The target is a ribonuclease from Flexivirga.

Target sequence: MKTLLPRLGYTIAAASLVAGVGIAGAEAPARAAGTLPSCALSSLPPEATTTANLIKQGGPFPYPNNDGVVFQNREGILPQQAASYYHEYTVKTPNSTTRGARRIVTGGTPLTSPPNWYYTGDHYASFCKITGV

Starting minibinder: EEEESDAGLSPAERKARRQKELLFKASDAIDEYAIARRKGEDASKELKELRKAMEAYFKEKGVPLSKMEELLKALETGEISRPQMYIILRAL

A model of the two together, with the target as the first chain:
């Protein structure tokens, strides 16, 4: 049981920094606060490129009930945006009978050419901003 | 066919592979349930599949099913989100 915290684990690490005050002495954070790391599409599993191409084509998607649905971003790991701004798409994991943990999340419109692209390999626990799309 | 490839794995490696498979099956079922709920549809079928998948995972991890029920209720009421549920399930 030891791993299931009743409540305290509720506050996922992501939001902890904005205390705002006394970033005292730490001059470096000016650029890093709230910034996601970048990841080149070419550095991701090749299935990410397959998914990116399907998004640009507008489908058809291999998981039509799951691909293209709104991603709610309730933890705020991605930048805060209006409802429906983010949409998620499956990145296949080879040799898996499940959809696995890999996703592309897009932000903005049009859906076939969105301005923002994000990748998660750990089921939305962390993201990187895709470059080279 | 993936089952056939277990022949070269140690007992600990087979257990870890089984746990990962069950975790991902539970994660798929969570996604289906959440999508059905967001559409405002009757999600009873999706919830039944989710319970079955989570039950298998919890039994494999040796975690009481009473904890599973607490988590399912928290997910249903929105007290926890999908990413929070995935983090919790991984930590079992």
């Amino acid at each position: 049981m030891k791993t299931l915290l009743p409540r305290l684990g509720y506050t996922i690490a992501a939001a902890s920094l904005v205390a705002g005050v006394g970033i005292a002495g730490a001059e470096a954070p000016a650029r890093a606060a709230g910034t996601l790391p970048s990841c080149a599409l070419s550095s991701l599993p090749p299935e990410a490129t397959t998914t990116a191409n399907l998004i640009k084509q507008g489908g058809p998607f291999p998981y039509p009930n799951n691909d293209g649905v709104v991603f709610q971003n309730r933890e705020g790991i991605l930048p805060q945006q209006a409802a429906s701004y983010y949409h998620e798409y499956t990145v296949k994991t080879p040799n898996s009978t499940t959809r696995g943990a890999r996703r592309i999340v897009t932000g903005g419109t049009p859906l076939t050419s969105p301005p923002n692209w994000y990748y998660t390999g750990d089921h939305y626990a962390s993201f990187c901003k895709i470059t080279g799309v | 066919e993936e089952e056939e490839s277990d022949a070269g794995l140690s007992p600990a490696e087979r257990k870890a592979r089984r746990q990962k498979e069950l975790l991902f099956k539970a994660s798929d079922a969570i996604d289906e349930y959440a999508i059905a709920r967001r559409k405002g549809e009757d999600a009873s079928k999706e919830l039944k599949e989710l319970r079955k998948a989570m039950e298998a995972y919890f039994k494999e991890k040796g975690v009481p099913l009473s904890k599973m029920e607490e988590l399912l209720k928290a997910l249903e009421t929105g007290e926890i989100s999908r990413p929070q549920m995935y983090i919790i399930l991984r930590a079992l």

All structures and binding outcomes here are computational predictions, not measurements.

## Candidate 1: positions 24, 81 and 86

The binder takes methionine in place of Phe24, aspartate in place of Ser81 and glutamate in place of Tyr86. The predicted effect is strongly negative, leaving no reliable pose. In the starting design, Phe24 on helix 1 rests against the target's Thr98, Gly100 and Ala101, loop residue Ser81 hydrogen-bonds to its Glu75, and Tyr86 on helix 4 lies against its His123 and Tyr124. Removing both rings could be costly, as could placing an acid beside Glu75.

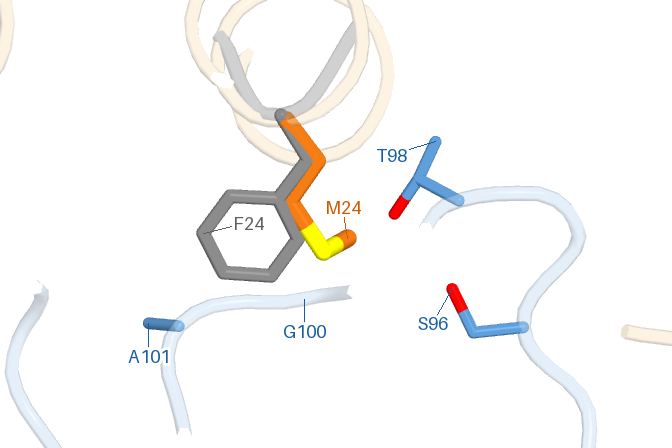
Methionine in place of Phe24, overlaid on the earlier pose near the target's Thr98, Gly100 and Ala101, with the old side chain gray, the new orange and target residues blue. The close-ups each come from a single predicted structure, whose polar contacts are dashed; the text counts only contacts that most of the models share.

## Candidate 2: positions 28, 31 and 32

Helix 1 receives leucine in place of Asp28, tryptophan in place of Asp31 and threonine in place of Glu32. The calculation heavily disfavors this and finds no convincing placement. Asp28 hydrogen-bonds to the backbone of the target's Arg99, Asp31 forms salt bridges with its Arg99 and Arg103, and Glu32 hydrogen-bonds to its Asn66. This polar, positively charged patch probably needs some of those acids.

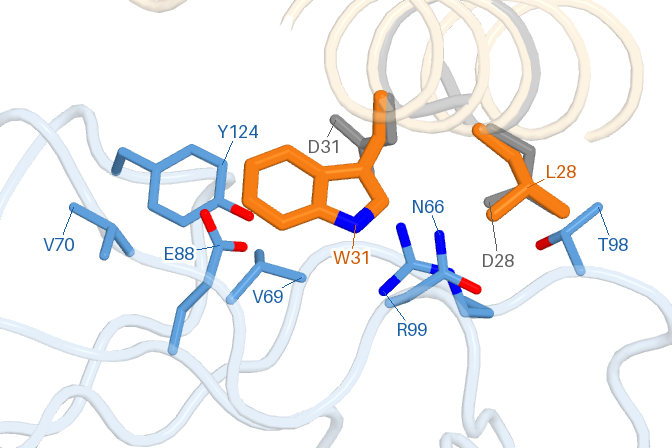
Tryptophan in place of Asp31 and leucine in place of Asp28, overlaid on the earlier pose near the target's Asn66, Thr98 and Arg99.

## Candidate 3: positions 82, 83 and 86

Helix 4 gets asparagine in place of Arg82, valine in place of Pro83 and phenylalanine in place of Tyr86. The predicted effect is large and positive, making this the incumbent, the design to beat. As the pose shifts, position 82 gives up its salt bridge to the target's Glu88. Val83 keeps proline's contacts with the target's Glu75 and Tyr124, while Phe86 retains His123 but leaves Tyr124. These contacts do not explain the gain; the helix may simply sit better.

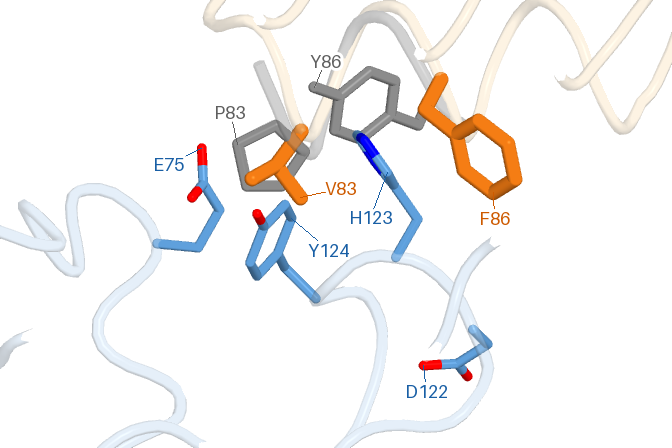
Valine in place of Pro83 and phenylalanine in place of Tyr86, with the target's Glu75, His123 and Tyr124.

## Candidate 4: positions 25, 35 and 81

With glutamine in place of Lys25, asparagine in place of Ile35 and alanine in place of Ser81, the design is strongly disfavored and has no dependable pose. Lys25 only grazes the target, so suspicion falls on the others. Ile35 on helix 1 offers a nonpolar surface to the target's Asn66, and alanine lacks the hydroxyl that Ser81 presents to the target's Glu75.

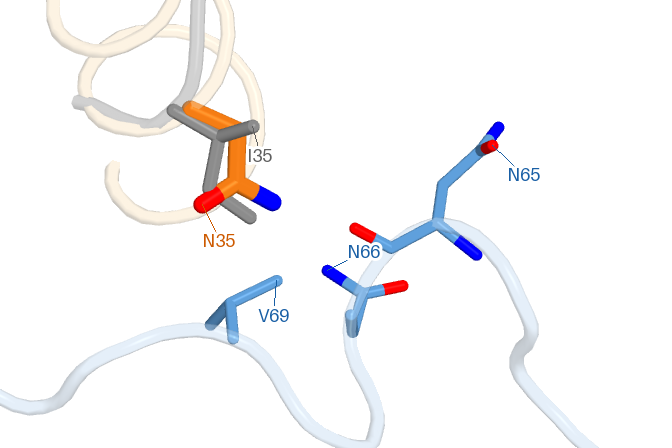
Asparagine in place of Ile35, overlaid on the earlier pose near the target's Asn65, Asn66 and Val69.

## Candidate 5: positions 28, 32 and 38

Helix 1 now carries leucine in place of Asp28, lysine in place of Glu32 and lysine in place of Arg38. The predicted effect is sharply negative, and the pose becomes uncertain. The incumbent's Arg38 hydrogen-bonds to the backbone of the target's Val70 and leans on its Gln72, which the shorter lysine may not manage. Losing both acids also makes the helix more positive near the target's Arg99.

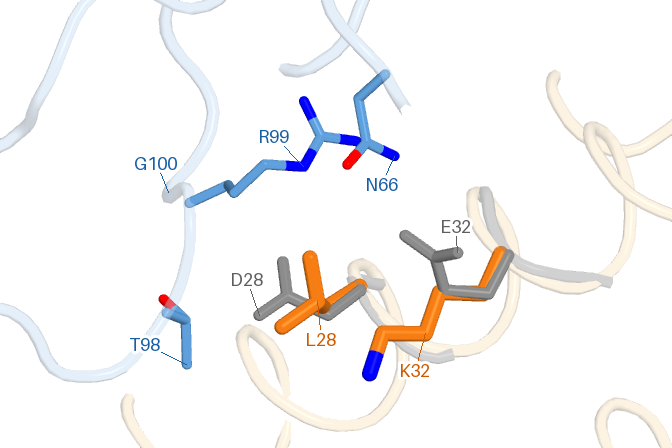
Leucine in place of Asp28 and lysine in place of Glu32, overlaid on the earlier pose near the target's Asn66, Thr98 and Arg99.

## Candidate 6: positions 35 and 82

Histidine in place of Ile35, paired with glutamine in place of Asn82, is strongly disfavored by the calculation. The binder shifts, and His35 merely brushes the target's Asn65, where isoleucine sat against its Asn66. Position 82 has no lasting contact either way, so a poor fit of the polar ring at 35 is the likelier cause.

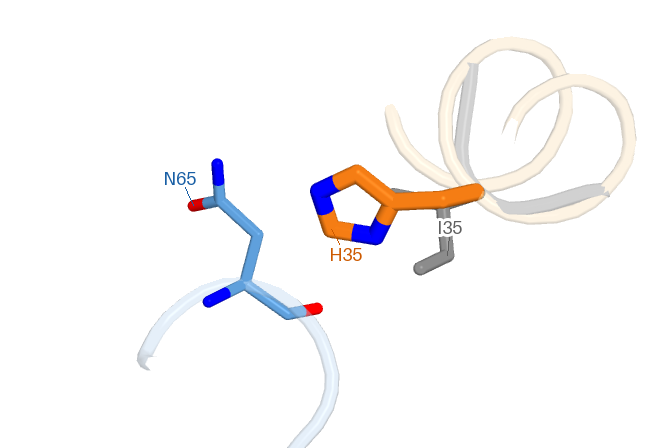
Histidine in place of Ile35, with the old binder overlaid on the new pose near the target's Asn65.

## Candidate 7: positions 67, 79 and 88

The replacements are alanine in place of Lys67 on helix 3, alanine in place of Glu79 in the loop, and valine in place of Ile88 on helix 4. The predicted effect is essentially neutral, and the incumbent stays. Although the pose moves, none of these positions holds the target steadily before or after, which fits their tolerance of smaller side chains.

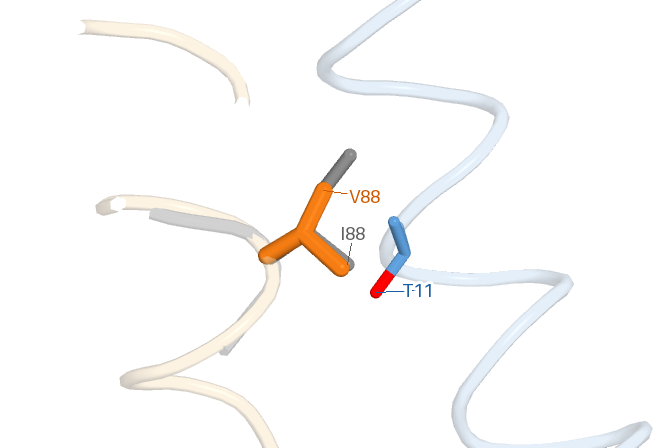
Valine in place of Ile88, with the old binder overlaid on the new pose near the target's Thr11.

## Candidate 8: positions 32, 38 and 87

This candidate combines lysine in place of Glu32, glutamate in place of Arg38 and valine in place of Ile87. It is heavily disfavored, with no trustworthy pose. The charge reversals put at risk the hydrogen bonds to the target's Asn66 and Val70; glutamate cannot donate to a backbone carbonyl as arginine can. Valine also has less reach toward the target's Ala125, which Ile87 meets from helix 4.

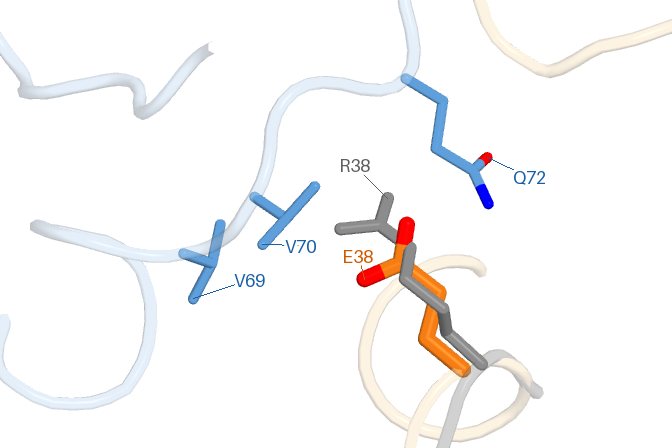
Glutamate in place of Arg38, overlaid on the earlier pose near the target's Val69, Val70 and Gln72.

## Candidate 9: positions 31 and 81

For asparagine in place of Asp31 and alanine in place of Ser81, the predicted effect is strongly negative, and no clear pose emerges. The incumbent's Asp31 pairs with the target's Arg99 and Arg103 and hydrogen-bonds to its His123. Asparagine keeps the shape but lacks the charge needed for salt bridges. Ser81 loses its hydroxyl too, so charge alone cannot be blamed.

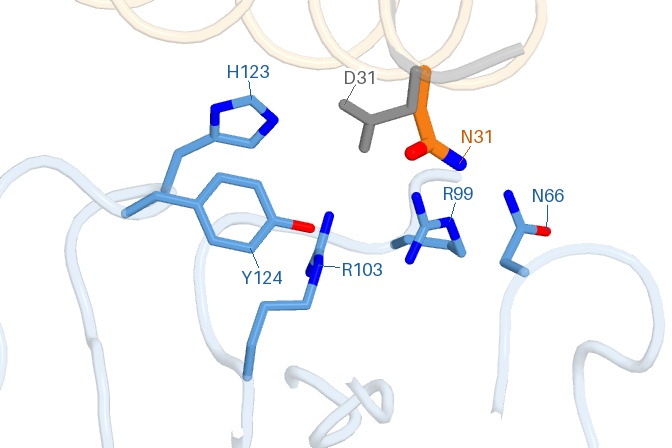
Asparagine in place of Asp31, overlaid on the earlier pose near the target's Arg99, Arg103 and His123.

## Candidate 10: positions 1, 32 and 88

Next come glycine in place of Glu1 at the binder's tip, aspartate in place of Glu32 and valine in place of Ile88. The calculation favors the set, which becomes the incumbent. In the shifted pose, Asp32 preserves the hydrogen bond to the target's Asn66, while Gly1 and Val88 just skim its Asn95 and Thr11, respectively. The shorter acid may hold that bond with less flexibility, though its contribution is not isolated.

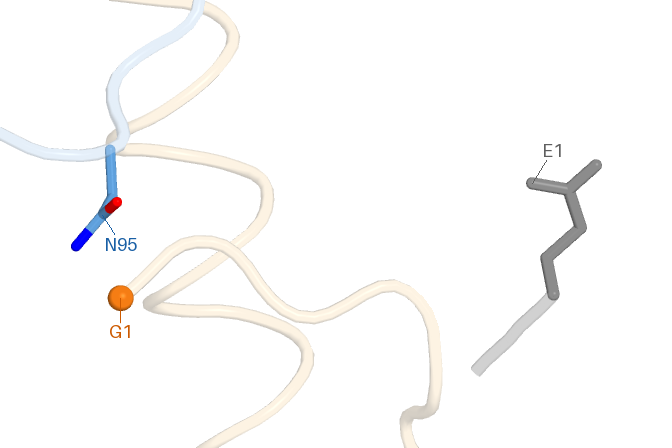
Glycine in place of Glu1, with the old binder overlaid on the new pose near the target's Asn95.

## Candidate 11: positions 28, 38 and 79

The binder is given leucine in place of Asp28, serine in place of Arg38 and methionine in place of Glu79. The predicted effect is severely negative, leaving its placement unresolved. Leucine's side chain cannot hydrogen-bond to the backbone of the target's Arg99, and serine is probably too short to reach its Val70 and Gln72. Glu79, which now lies against the target's Leu4, seems less important, having tolerated alanine earlier.

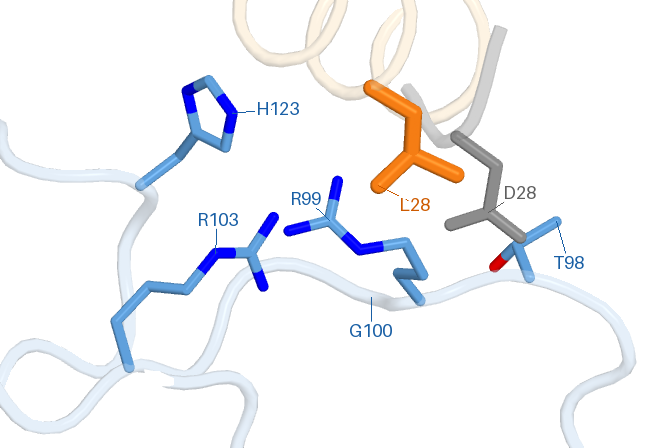
Leucine in place of Asp28, with the target's Thr98, Arg99 and Gly100.

## Candidate 12: positions 50 and 79

Alanine in place of Leu50 on helix 2 and alanine in place of Glu79 have a positive predicted effect, and both enter the incumbent. Position 50 has no steady target contact, and position 79 trades the target's Leu4 for a glancing touch on its Arg74. As the pose adjusts, the binder's Lys39 gains a hydrogen bond to the backbone of the target's Asn65. The benefit may therefore be indirect.

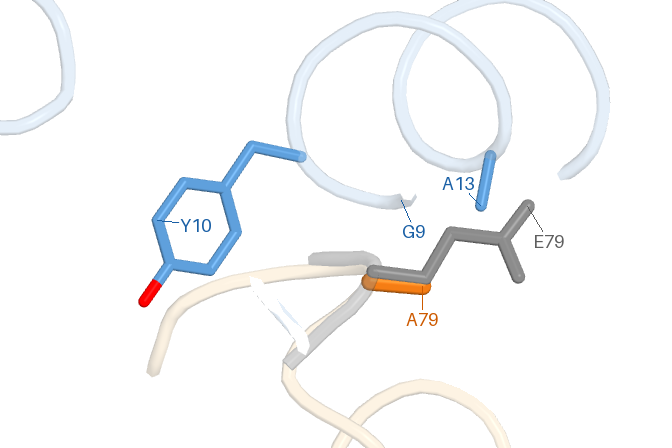
Alanine in place of Glu79, with the old binder overlaid on the new pose near the target's Gly9, Tyr10 and Ala13.

## Candidate 13: positions 28, 83 and 87

Here we have glutamate in place of Asp28, isoleucine in place of Val83 and leucine in place of Ile87. Together they are strongly disfavored by the calculation. Glu28 keeps the backbone bond to the target's Arg99, and Ile83 adds contact with its Phe71. However, Leu87 scarcely reaches the target's Ala125, and the binder's Phe24 loses the target's Thr98. Longer or differently branched side chains may nudge the helices out of position.

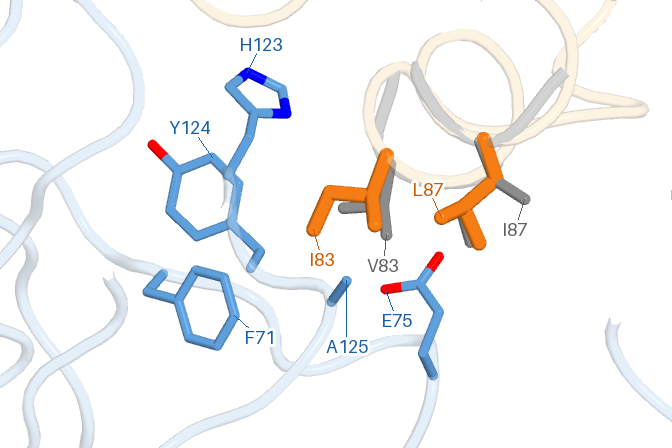
Isoleucine in place of Val83 and leucine in place of Ile87, with the old binder overlaid on the new pose near the target's Phe71, Tyr124 and Ala125.

## Candidate 14: positions 24, 39 and 88

Valine in place of Phe24, glutamine in place of Lys39 and threonine in place of Val88 give a large negative predicted effect. Val24 keeps the target's Gly100 but loses its Thr98 and Ala101, suggesting that a broad ring covers this loop better. Gln39 only grazes the target's Asn65, and Thr88 loses a faint contact with its Val21. The binder's Ser27 still touches the target's His123, but without its hydrogen bond.

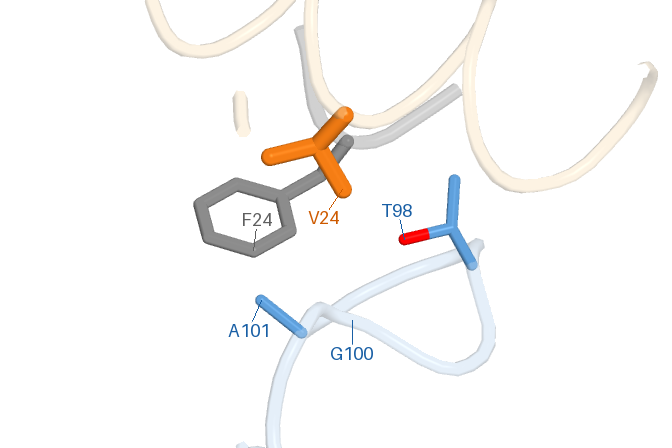
Valine in place of Phe24, with the target's Thr98, Gly100 and Ala101.

## Candidate 15: positions 32, 79 and 88

Starting residues return: glutamate in place of Asp32, glutamate in place of Ala79 and isoleucine in place of Val88. The calculation disfavors this reversal. The pose shifts, yet the bond to the target's Asn66 and the light touch on its Arg74 persist; only the faint Val21 contact goes, which explains little. Since the replacements at 79 and 88 were part of a neutral set in candidate 7, aspartate at 32 may be what matters.

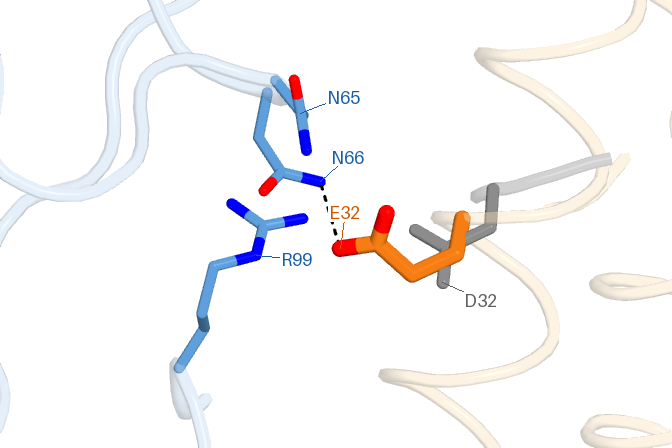
Glutamate in place of Asp32, with the target's Asn65, Asn66 and Arg99.

## Candidate 16: positions 35, 39 and 83

With valine in place of Ile35, methionine in place of Lys39 and arginine in place of Val83, the predicted effect is strongly negative. Val35 barely reaches the target's Asn66 and Val69, where isoleucine fits closely, and Met39 loses the bond to its Asn65. Arg83 keeps the target's Tyr124 but loses Glu75, despite their opposite charges, so this site may prefer a compact side chain. The binder's Asp31 also stops packing against the target's His123.

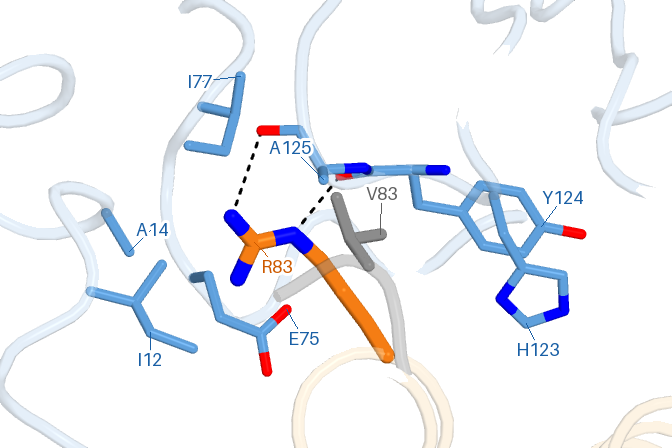
Arginine in place of Val83, with the target's Glu75, His123 and Tyr124.

## Candidate 17: positions 39 and 80

Glycine in place of Lys39 and tyrosine in place of loop residue Ile80 are neither favored nor disfavored, so the incumbent stands. Tyr80 only brushes the target's Ile12 and Arg74. The bond to the target's Asn65 disappears, as do the binder's Asp31 packing on His123 and its Arg38 salt bridge to the target's Glu88. These contacts appear dispensable unless tyrosine compensates, making Lys39 an unlikely explanation for candidates 14 and 16.

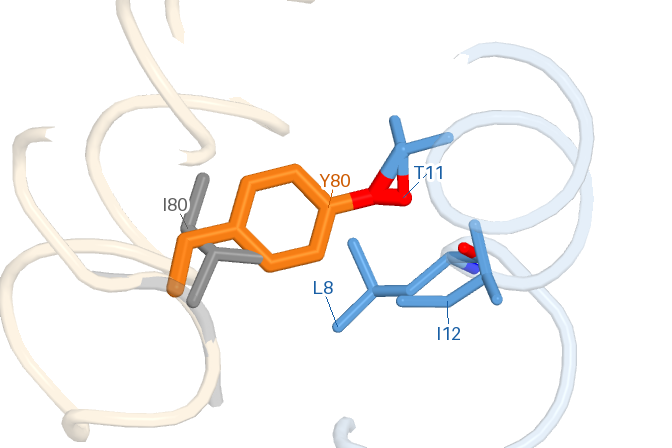
Tyrosine in place of Ile80, with the old binder overlaid on the new pose near the target's Leu8, Thr11 and Ile12.

## Candidate 18: positions 28, 70 and 80

Serine in place of Asp28, isoleucine in place of Glu70 and glutamate in place of Ile80 are heavily disfavored, yielding no credible pose. Glu70 on helix 3 has no steady target contact, and Ile80 only skims the target's Arg74. The leading suspect is position 28, where serine may be too short to preserve the backbone bond to the target's Arg99.

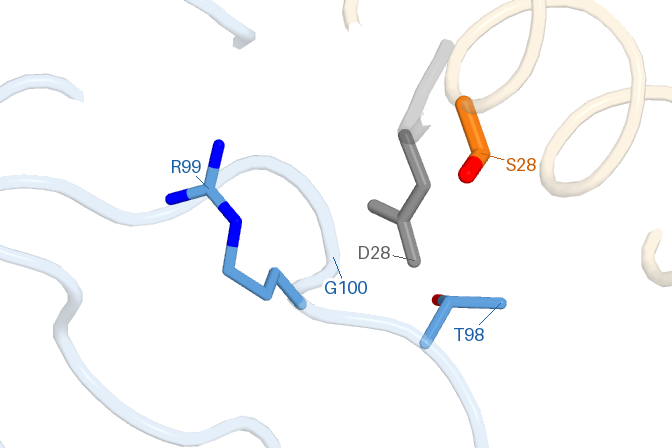
Serine in place of Asp28, overlaid on the earlier pose near the target's Thr98, Arg99 and Gly100.

## What the target wants

The best design is candidate 12, predicted to bind far better than the start, with a confidently modelled interface. It carries Gly1, Asp32, Ala50, Ala79, Asn82, Val83, Phe86 and Val88, accumulated from candidates 3, 10 and 12.

Final sequence: GEEESDAGLSPAERKARRQKELLFKASDAIDDYAIARRKGEDASKELKEARKAMEAYFKEKGVPLSKMEELLKALETGAISNVQMFIVLRAL

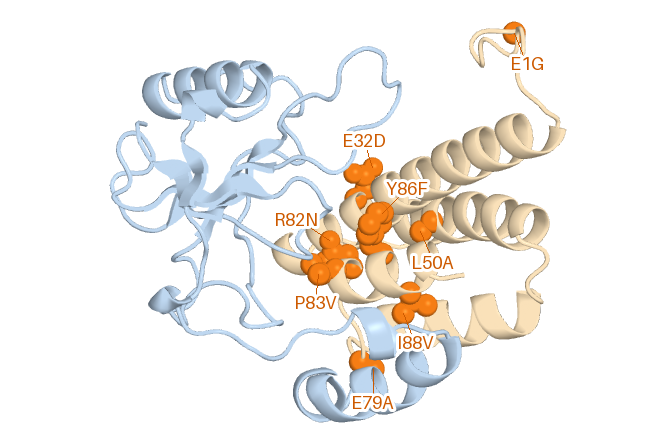
The final complex, with the target pale blue, the binder pale orange and side chains that differ from the start as orange spheres.

Because replacements always come in groups, preferences at single positions are inferences. On helix 1, the predictions favor short acids: Asp28 for the backbone of the target's Arg99, Asp31 for its Arg99, Arg103 and His123, and Asp32 for its Asn66. Around them, they favor an aromatic Phe24 over the target's Thr98 to Ala101, a branched, nonpolar Ile35 against its Asn66 and Val69, and a long hydrogen-bond donor, Arg38, reaching its Val70 backbone.

In the loop and helix 4, they favor Ser81's hydroxyl for the target's Glu75, compact Val83 against its Glu75 and Tyr124, Phe86 against its His123, and Ile87 against its Ala125. Binder positions 39, 67, 79, 80 and 88 look more forgiving. The predictions argue against removing or reversing the charges at 28, 31, 32 and 38, shrinking Phe24 or Ile35, dropping Ser81's hydroxyl, and enlarging Val83.